# Designing a minibinder against a Xanthomonadaceae zinc-finger protein

The target was a transcription factor zinc-finger domain-containing protein from Xanthomonadaceae.

Target sequence: MLCPKCGAPMERVAHVNGHADRCTRCRGLWFEMLEHERLKDDAETIDTGDAEVGAEYNHVDRIKCPSCPQSPLIRMVDPQQPHIWFESCKRCYGRFYDAGEFRDYAEHTFAEFFRDLDAPQRD

Starting binder: GYKIDKEQIKLALKYRKKRKDFIKLAFDILGINEDNVDLLADDEATNKVVKQAMKKFPGLSDEHREQLEHDMKMDLRYVKHALLEKIKKRNQ

Here is the predicted structure of the unmutated complex.
């Protein structure tokens, strides 16, 4: 599997809850559908890349799914953290995060989950 | 650097407020029950639901339409997963 942004080989990162593929150069991450949710608690051990390097790749667009022939990735936002972008496959719904973005995604989603549990009586 | 697409963010937030209505619409159109939860991940079936739901979001660029439709289909796939987990727990 080749990285959809820089073309370098990707390495499999396996954990008890699932697996991801990580680019050996830019260290961006590819998740098959739903694996990003299963691995969210392991983000610090999976997303080991430099966020400044990841940010340099944010401008790279019009990329193709590393698993599905000729399938484009669609640039998506997380509306809870609108500075976090990911690329998602039209066919398989896998996701690509630039280095550092998955750590940020996982941290924000966690905080909002606990806030929702604690705040029902405010308004 | 990455240019923030403020219109995509507004659209995603508008849809998020209507997400429950969209899921209800999917259940109504597809007749979802324990025997057919796989329809929530079927492209032909979900395209019918999404086409109906998109009537509430007129005037989108092709890019913003594609992004919203993808969000909608992703949510239906998450609902399928959650239902399958509930069914598995009941059968244990």
């Amino acid at each position: 599997m080749l990285c959809p942004k820089c073309g370098a080989p990707m390495e499999r990162v396996a954990h008890v809850n699932g697996h991801a593929d990580r680019c050996t150069r830019c260290r961006g991450l590819w998740f098959e559908m739903l694996e990003h949710e299963r691995l969210k608690d392991d983000a610090e051990t999976i997303d080991t890349g430099d966020a400044e390097v990841g940010a340099e790749y944010n401008h790279v667009d019009r990329i193709k799914c590393p698993s599905c022939p000729q399938s484009p990735l669609i640039r998506m936002v997380d509306p809870q953290q609108p500075h976090i972008w990911f690329e998602s496959c039209k066919r398989c719904y896998g996701r690509f995060y630039d280095a550092g973005e998955f750590r940020d995604y996982a941290e924000h989603t966690f905080a909002e989950f606990f806030r929702d549990l604690d705040a029902p009586q405010r308004d | 650097g990455y240019k923030i697409d403020k219109e995509q963010i507004k659209l995603a937030l508008k849809y998020r407020k209507k997400r429950k209505d969209f899921i209800k619409l999917a259940f109504d159109i597809l007749g979802i029950n324990e025997d057919n939860v796989d329809l929530l991940a079927d492209d032909e079936a979900t395209n019918k639901v999404v086409k109906q739901a998109m009537k509430k979001f007129p005037g989108l660029s092709d890019e913003h339409r594609e992004q919203l439709e993808h969000d909608m289909k992703m949510d239906l796939r998450y609902v399928k997963h959650a239902l399958l987990e509930k069914i598995k727990k009941r059968n244990q």

All structures and outcomes here were computed, so each verdict rests on a predicted interface rather than a laboratory measurement.

## The binder's periphery and N-terminal contacts

Trial 1 made E44T in the starting design, which served as the reference, meaning the best design so far. The binder's Glu44, in helix 3, had no steady contact with the target. The mutation was predicted to be damaging, and the variant could not be placed on the target with confidence. Interface contacts did not explain this result.

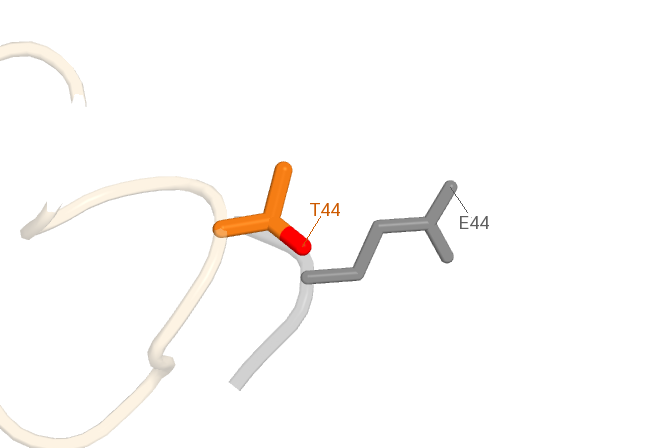
E44T, with no target residue near enough to draw; close-ups show the old side chain in gray, the new one in orange and target residues in blue. Dashes in these pictures mark polar contacts in a single prediction; the text goes by what most predictions agree on, which may be fewer bonds.

Trial 2 made L13G in helix 1, where the binder's leucine rested against target Pro79. Glycine was predicted to be damaging and left the binding arrangement uncertain. It offers no side chain to cover a proline ring and tends to loosen helices, either of which may have mattered.

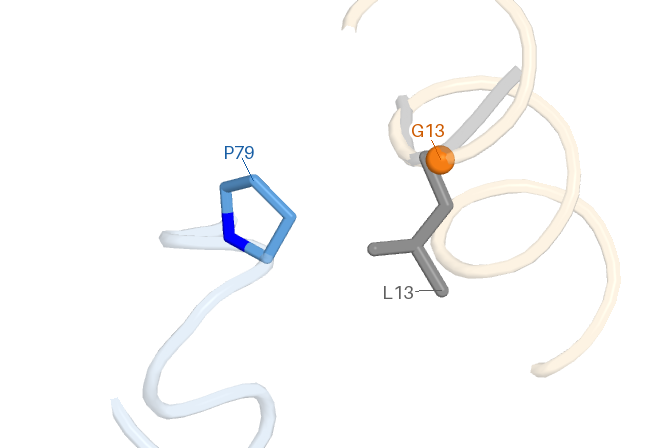
L13G, overlaid on the reference pose beside target Pro79.

In trial 3, Y2S altered the binder's N-terminal loop. Its Tyr2 lay against target Asn58, His59, Arg75 and Trp85 and hydrogen-bonded to that arginine. The change came out as damaging in the prediction, with no reliable complex. Serine retains a hydroxyl but probably could not span the surface that the aromatic ring had covered.

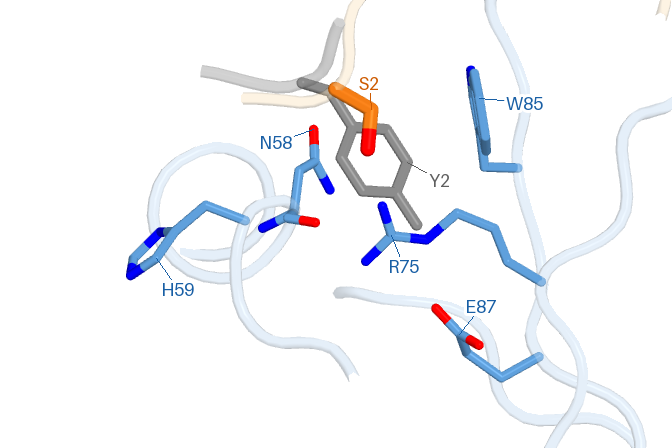
Y2S on the reference pose, with target Asn58, His59, Arg75, Trp85 and Glu87.

## Around target Arg75 and along binder helix 4

Trial 4 paired E66D and Q67R in helix 4. The binder's Glu66 touched target Ile74 and formed a salt bridge with target Lys90, while its Gln67 hydrogen-bonded to the backbone of target Arg75 and leaned on target Met76. Together the mutations were predicted to be damaging, and no dependable pose emerged. The shorter aspartate might have fallen short of the lysine, or arginine might have fitted poorly, but this trial could not separate the two.

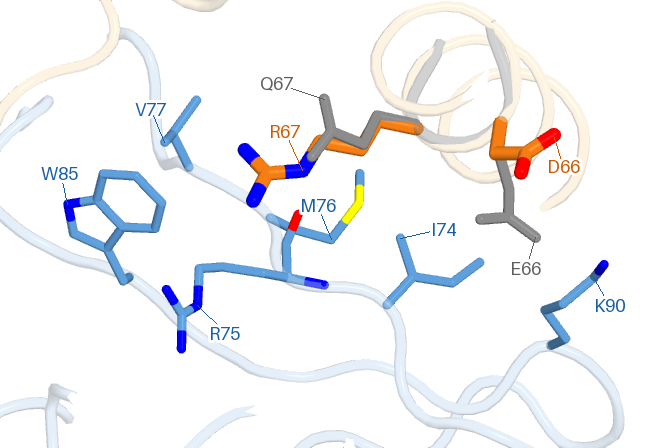
E66D and Q67R on the reference pose, near target Ile74, Arg75, Met76 and Lys90.

Trial 5 combined Y2E, R16H and Y78S. The binder's Tyr2 occupied the patch around target Arg75 and Trp85, and its Arg16, in helix 1, touched target Gln80. Its Tyr78, in helix 4, met target Leu34 and hydrogen-bonded to target His36 and Arg95. This set was predicted to be severely damaging, and the complex was unresolved. Shrinking large side chains at separate sites plausibly weakened several contacts at once, though no single mutation could be blamed.

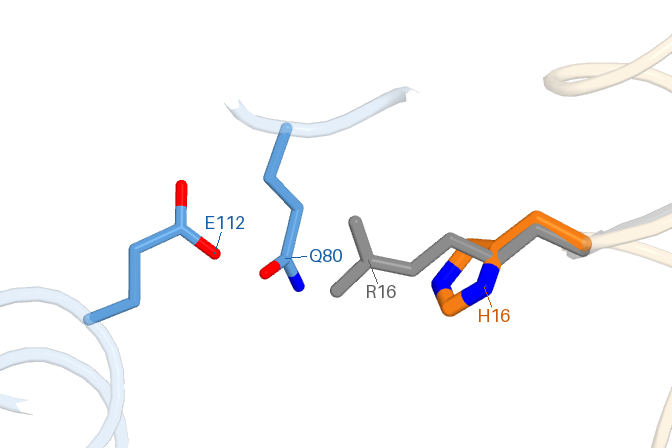
R16H on the reference pose, with target Gln80 and Glu112.

Q8W and K73I made up trial 6. In helix 1, the binder's Gln8 hydrogen-bonded to the backbone of target Arg75 and touched target Val77; in helix 4, its Lys73 lay against target Tyr93. The prediction marked the pair as damaging and gave no trustworthy placement. Bulky tryptophan may have failed to reproduce the amide's bond, or short, branched isoleucine may have missed the tyrosine.

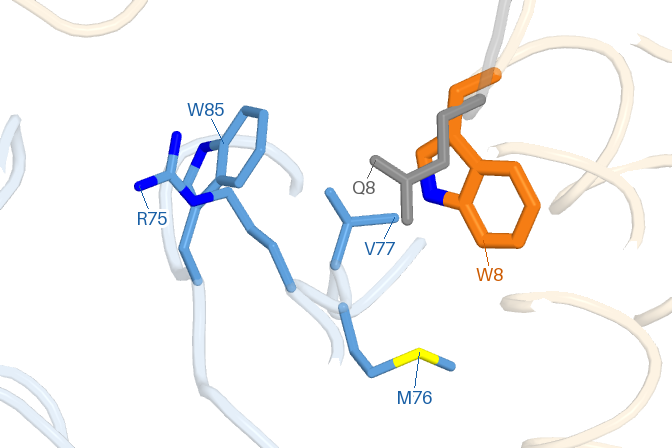
Q8W on the reference pose, with target Arg75, Met76, Val77 and Trp85.

Trial 7 introduced G1Q and Q8E. The binder's terminal Gly1 had no lasting target contact, whereas its Gln8 met target Val77 and the Arg75 backbone. These mutations were predicted to be damaging, with the pose left in doubt. Charged glutamate resembles glutamine in shape but cannot donate a side-chain hydrogen bond. That was a possible cause, although the terminal change could also have contributed.

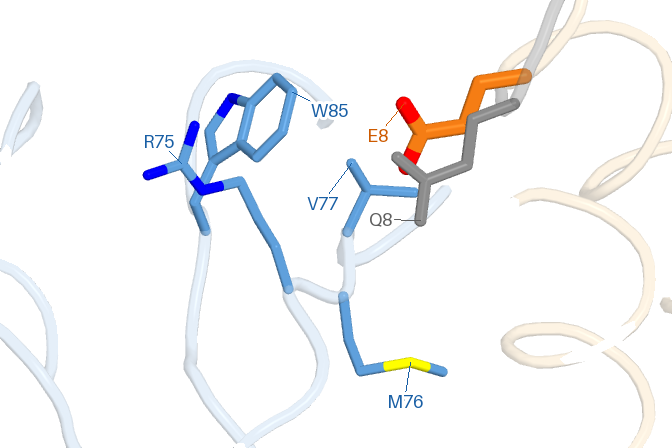
Q8E on the reference pose, beside target Arg75, Met76, Val77 and Trp85.

Trial 8 made Y2Q, replacing the binder's ring against target Asn58, His59, Arg75 and Trp85. Glutamine was predicted to be damaging, and its contacts could not be assigned. Since both serine and glutamine can form hydrogen bonds, the likelier asset of tyrosine was its broad, flat surface.

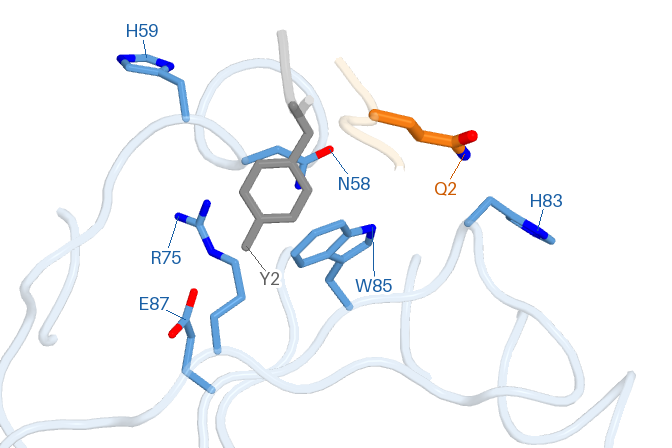
Y2Q on the reference pose, among target Asn58, His59, Arg75, His83, Trp85 and Glu87.

In trial 9, K3F changed the next residue of the binder's loop, a lysine that only grazed target Trp85. The predicted effect was strongly damaging, with no settled binding mode. So faint a contact did not account for so large a loss. Perhaps the loop needed a flexible, positively charged side chain there.

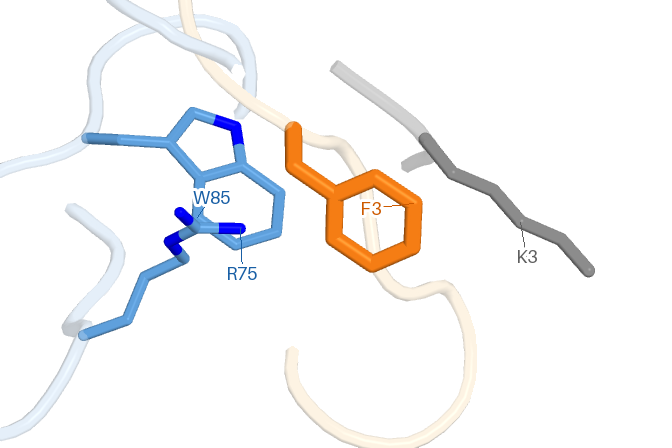
K3F on the reference pose, with target Arg75 and Trp85.

Trial 10 joined Q67S with Y78R. The binder's Gln67 engaged target Met76 and the Arg75 backbone, and its Tyr78 engaged target Leu34, His36 and Arg95. The combination was predicted to be damaging, and the resulting geometry was unreliable. Serine may have been too short to fill its site, while the new arginine may have been repelled by target Arg95; neither effect was isolated.

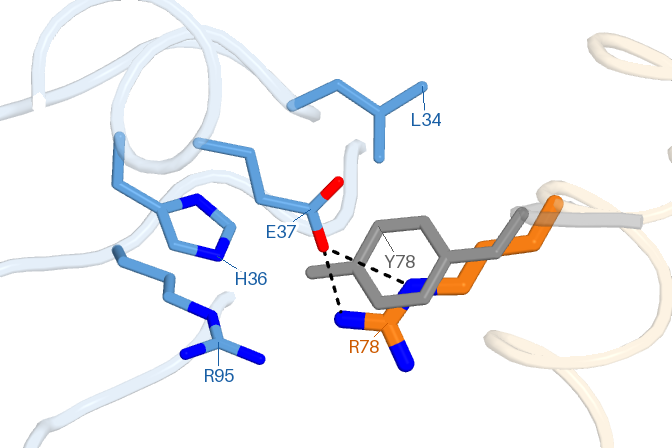
Y78R with target Leu34, His36, Glu37 and Arg95.

Trial 11 tested Q67R alone, at the binder's glutamine beside target Arg75 and Met76. It was predicted to be damaging and yielded no convincing complex. A long, positive side chain probably suited the surroundings of target Arg75 poorly. This mutation could therefore have accounted for trial 4, leaving the effect of E66D unknown.

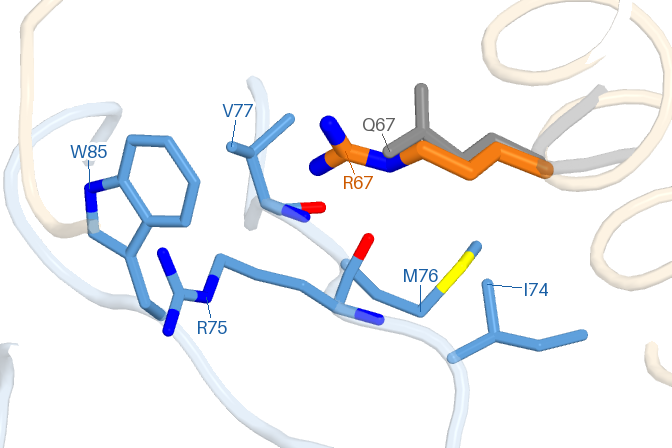
Q67R on the reference pose, with target Ile74, Arg75, Met76, Val77 and Trp85.

## Target Tyr93, Met76 and the Pro79 loop

Trial 12 brought together K18M, E34D and K73R. The binder's Lys18, in helix 1, and Glu34, in a loop, made no persistent target contact, while its Lys73 touched target Tyr93. The trio was predicted to be highly advantageous and became the reference. The binder's new Met18 and Asp34 also lacked steady contacts, and its Arg73 lay against the same tyrosine. Arginine's flat, charged end can sit well on an aromatic ring, which offered one explanation, but the other mutations might have helped through the binder's fold.

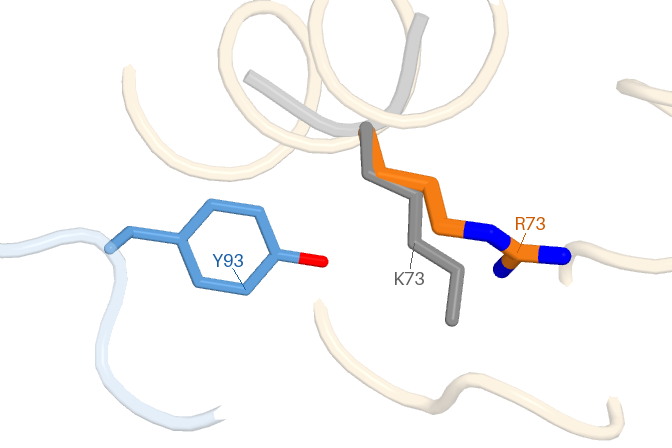
K73R beside target Tyr93.

Trial 13 made L13K. In the new reference, the binder's Leu13 rested on target Pro82. Lysine was predicted to be very damaging, and the binder had no well-defined position. Taken with the glycine result, this suggested that the site needed nonpolar bulk against the proline-containing loop, which neither a missing side chain nor a charged one supplied.

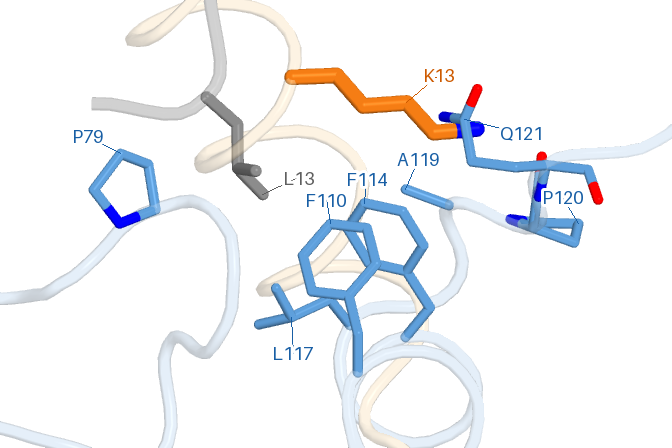
L13K on the reference pose, with target residues including Pro79, Phe110, Phe114, Leu117 and Pro120.

L25M and D71T entered together in trial 14. The binder's Leu25, in helix 1, had no stable target contact, and its Asp71, in helix 4, pressed against target Met76. Predicted to be advantageous, both were carried into the reference. The binder's Met25 gained no steady contact, its Thr71 only brushed target Met76 and Pro79, and its Gln67 stopped packing against that methionine. These contacts did not explain the gain. Removing a charge beside a nonpolar side chain may have helped, but D71T was never tested alone.

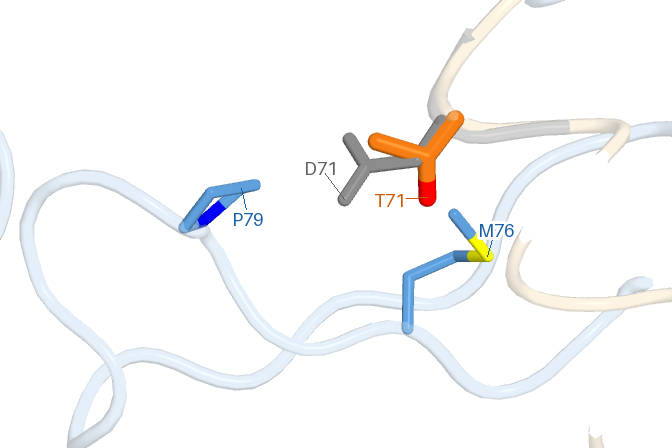
D71T near target Met76 and Pro79, with the previous binder overlaid on the new pose.

Trial 15 placed K10E, A12E and R16K in helix 1. The binder's Lys10 had no regular target partner, and its Ala12 sat against target Pro79. Its Arg16 now lay along target Pro79 and Gln80 and hydrogen-bonded to their backbone. The mutations were predicted to be heavily damaging, leaving no credible pose. Glutamate may have crowded the proline, or lysine may have failed to match arginine's hydrogen bonding, and the helix also became much more negative.

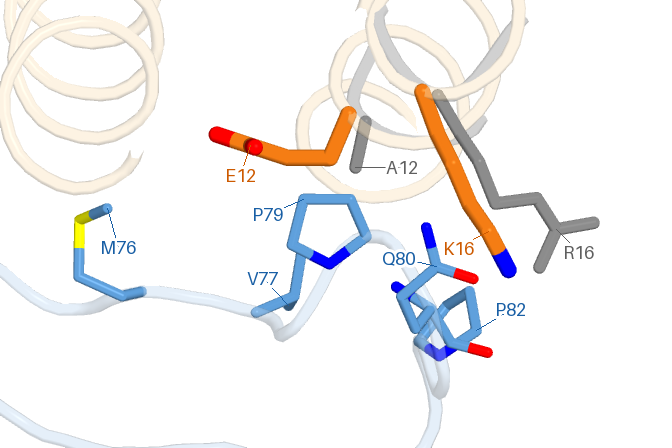
A12E and R16K on the reference pose, with target Met76, Val77, Pro79, Gln80 and Pro82.

## Target Trp85, Gln80 and Met33

In trial 16, I4T replaced an isoleucine in the binder's N-terminal loop that lay against target Trp85. Threonine was predicted to be advantageous, and this variant became the reference. The binder's Thr4 merely skimmed the tryptophan, but its Lys3 and Gln8 now packed against that ring, and its Lys3 formed a salt bridge with target Glu101. Its Ile9 lost contact with target Pro82. The smaller, more polar residue seemingly let its neighbors settle more favorably, so the benefit may have been indirect.

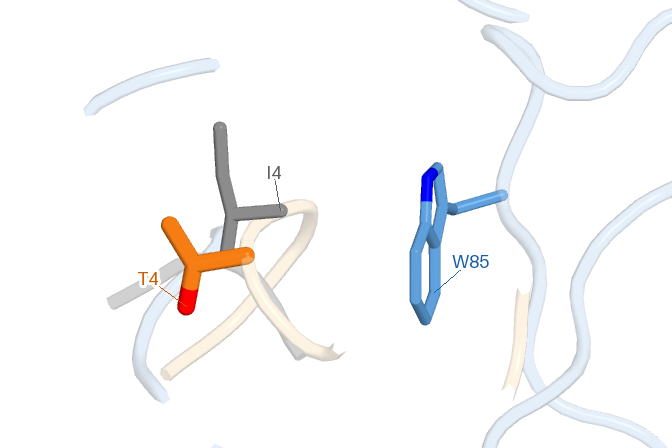
I4T beside target Trp85.

Trial 17 combined R16Q and A82R. The binder's Arg16 held the backbone of target Pro79 and Gln80, while its Ala82, in helix 4, had no consistent target contact. The pair was predicted to be severely damaging. The binder's Gln16 still touched target Pro79 and hydrogen-bonded to target Gln80, but lacked the earlier backbone bonds, and its Arg82 formed a salt bridge with target Asp118. Elsewhere, binder Gln67 and His70 gained packing against target Met76 and Ser88, respectively, while binder Gln8, Ala12 and Tyr78 lost theirs against target Trp85, Val77 and His36. A weaker hold on the loop backbone was a plausible cause, consistent with trial 15, although Arg16 of the binder was never mutated alone.

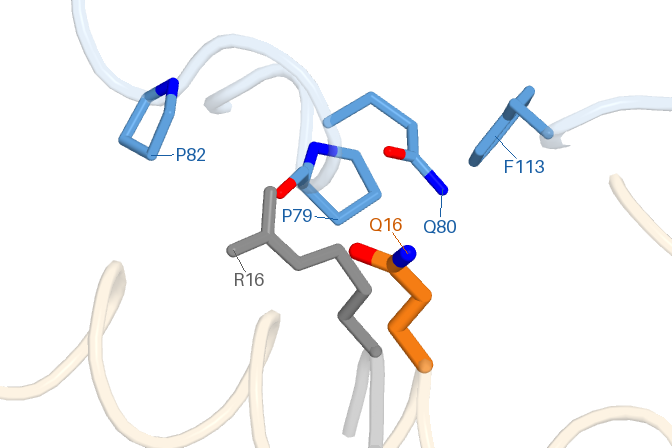
R16Q with target Pro79, Gln80, Pro82 and Phe113.

Trial 18 made R77M in helix 4, where the binder's arginine lay across target Met33 and Tyr93 and hydrogen-bonded to the tyrosine. Methionine was predicted to be tolerated, with essentially no change, so the reference kept arginine. The binder's Met77 preserved the packing without the hydrogen bond. Its Met74 and Tyr78 picked up contacts with target Ser88 and Glu37, respectively. Meanwhile its Ala12 left target Val77, its Tyr78 stopped packing against target His36, and its Gln67 lost the bond to the target Arg75 backbone. A long side chain that could pack appeared to matter more here than charge.

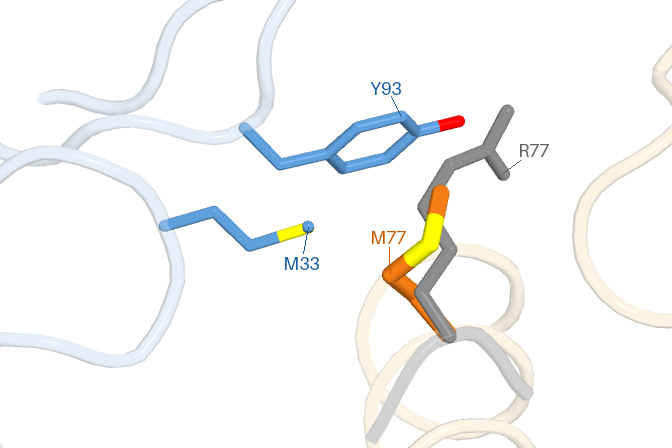
R77M with target Met33 and Tyr93.

## The interface as a whole

The best design came from trial 16 and carried I4T, K18M, L25M, E34D, D71T and K73R. Together these were predicted to be highly advantageous relative to the start, and the interface was modelled with confidence.

Final binder: GYKTDKEQIKLALKYRKMRKDFIKMAFDILGINDDNVDLLADDEATNKVVKQAMKKFPGLSDEHREQLEHTMRMDLRYVKHALLEKIKKRNQ

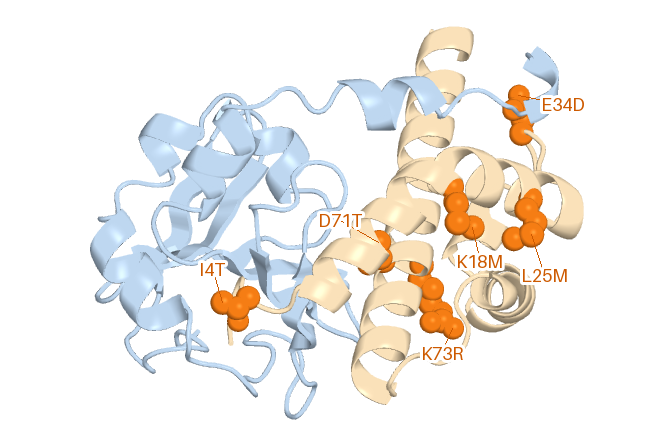
The final complex, with the target in pale blue, the binder in pale orange and the side chains that differ from the start as orange spheres.

The predictions favored a binder that met this target with its N-terminal loop, helix 1 and helix 4. In the loop, they favored aromatic Tyr2 against target Asn58, Arg75 and Trp85, positive Lys3 within reach of target Glu101, and a small, polar Thr4. In helix 1, the preferred design used the Gln8 amide to bond to the target Arg75 backbone. Its small Ala12 and nonpolar Leu13 covered target Pro79 and Pro82, and its Arg16 bonded to the backbone of that loop. Of these helix positions, only 13 was tested alone.

In helix 4, the favored binder kept Glu66 near target Lys90, neutral Gln67 beside target Arg75, uncharged Thr71 near target Met76, and Tyr78 against target Leu34, His36 and Arg95. Its His70, Arg73, Met74 and Arg77 gathered around target Tyr93, with methionine serving about equally at binder position 77. Apart from positions 67 and 77, these preferences rested on combined mutations or on modelled contacts alone.

The predictions argued against serine or glutamine at binder position 2, phenylalanine at 3, glycine or lysine at 13, and arginine at 67. They also disfavored every combination that replaced the binder's Gln8, Arg16 or Tyr78, and E44T suggested that even a residue away from the target was not necessarily free to change.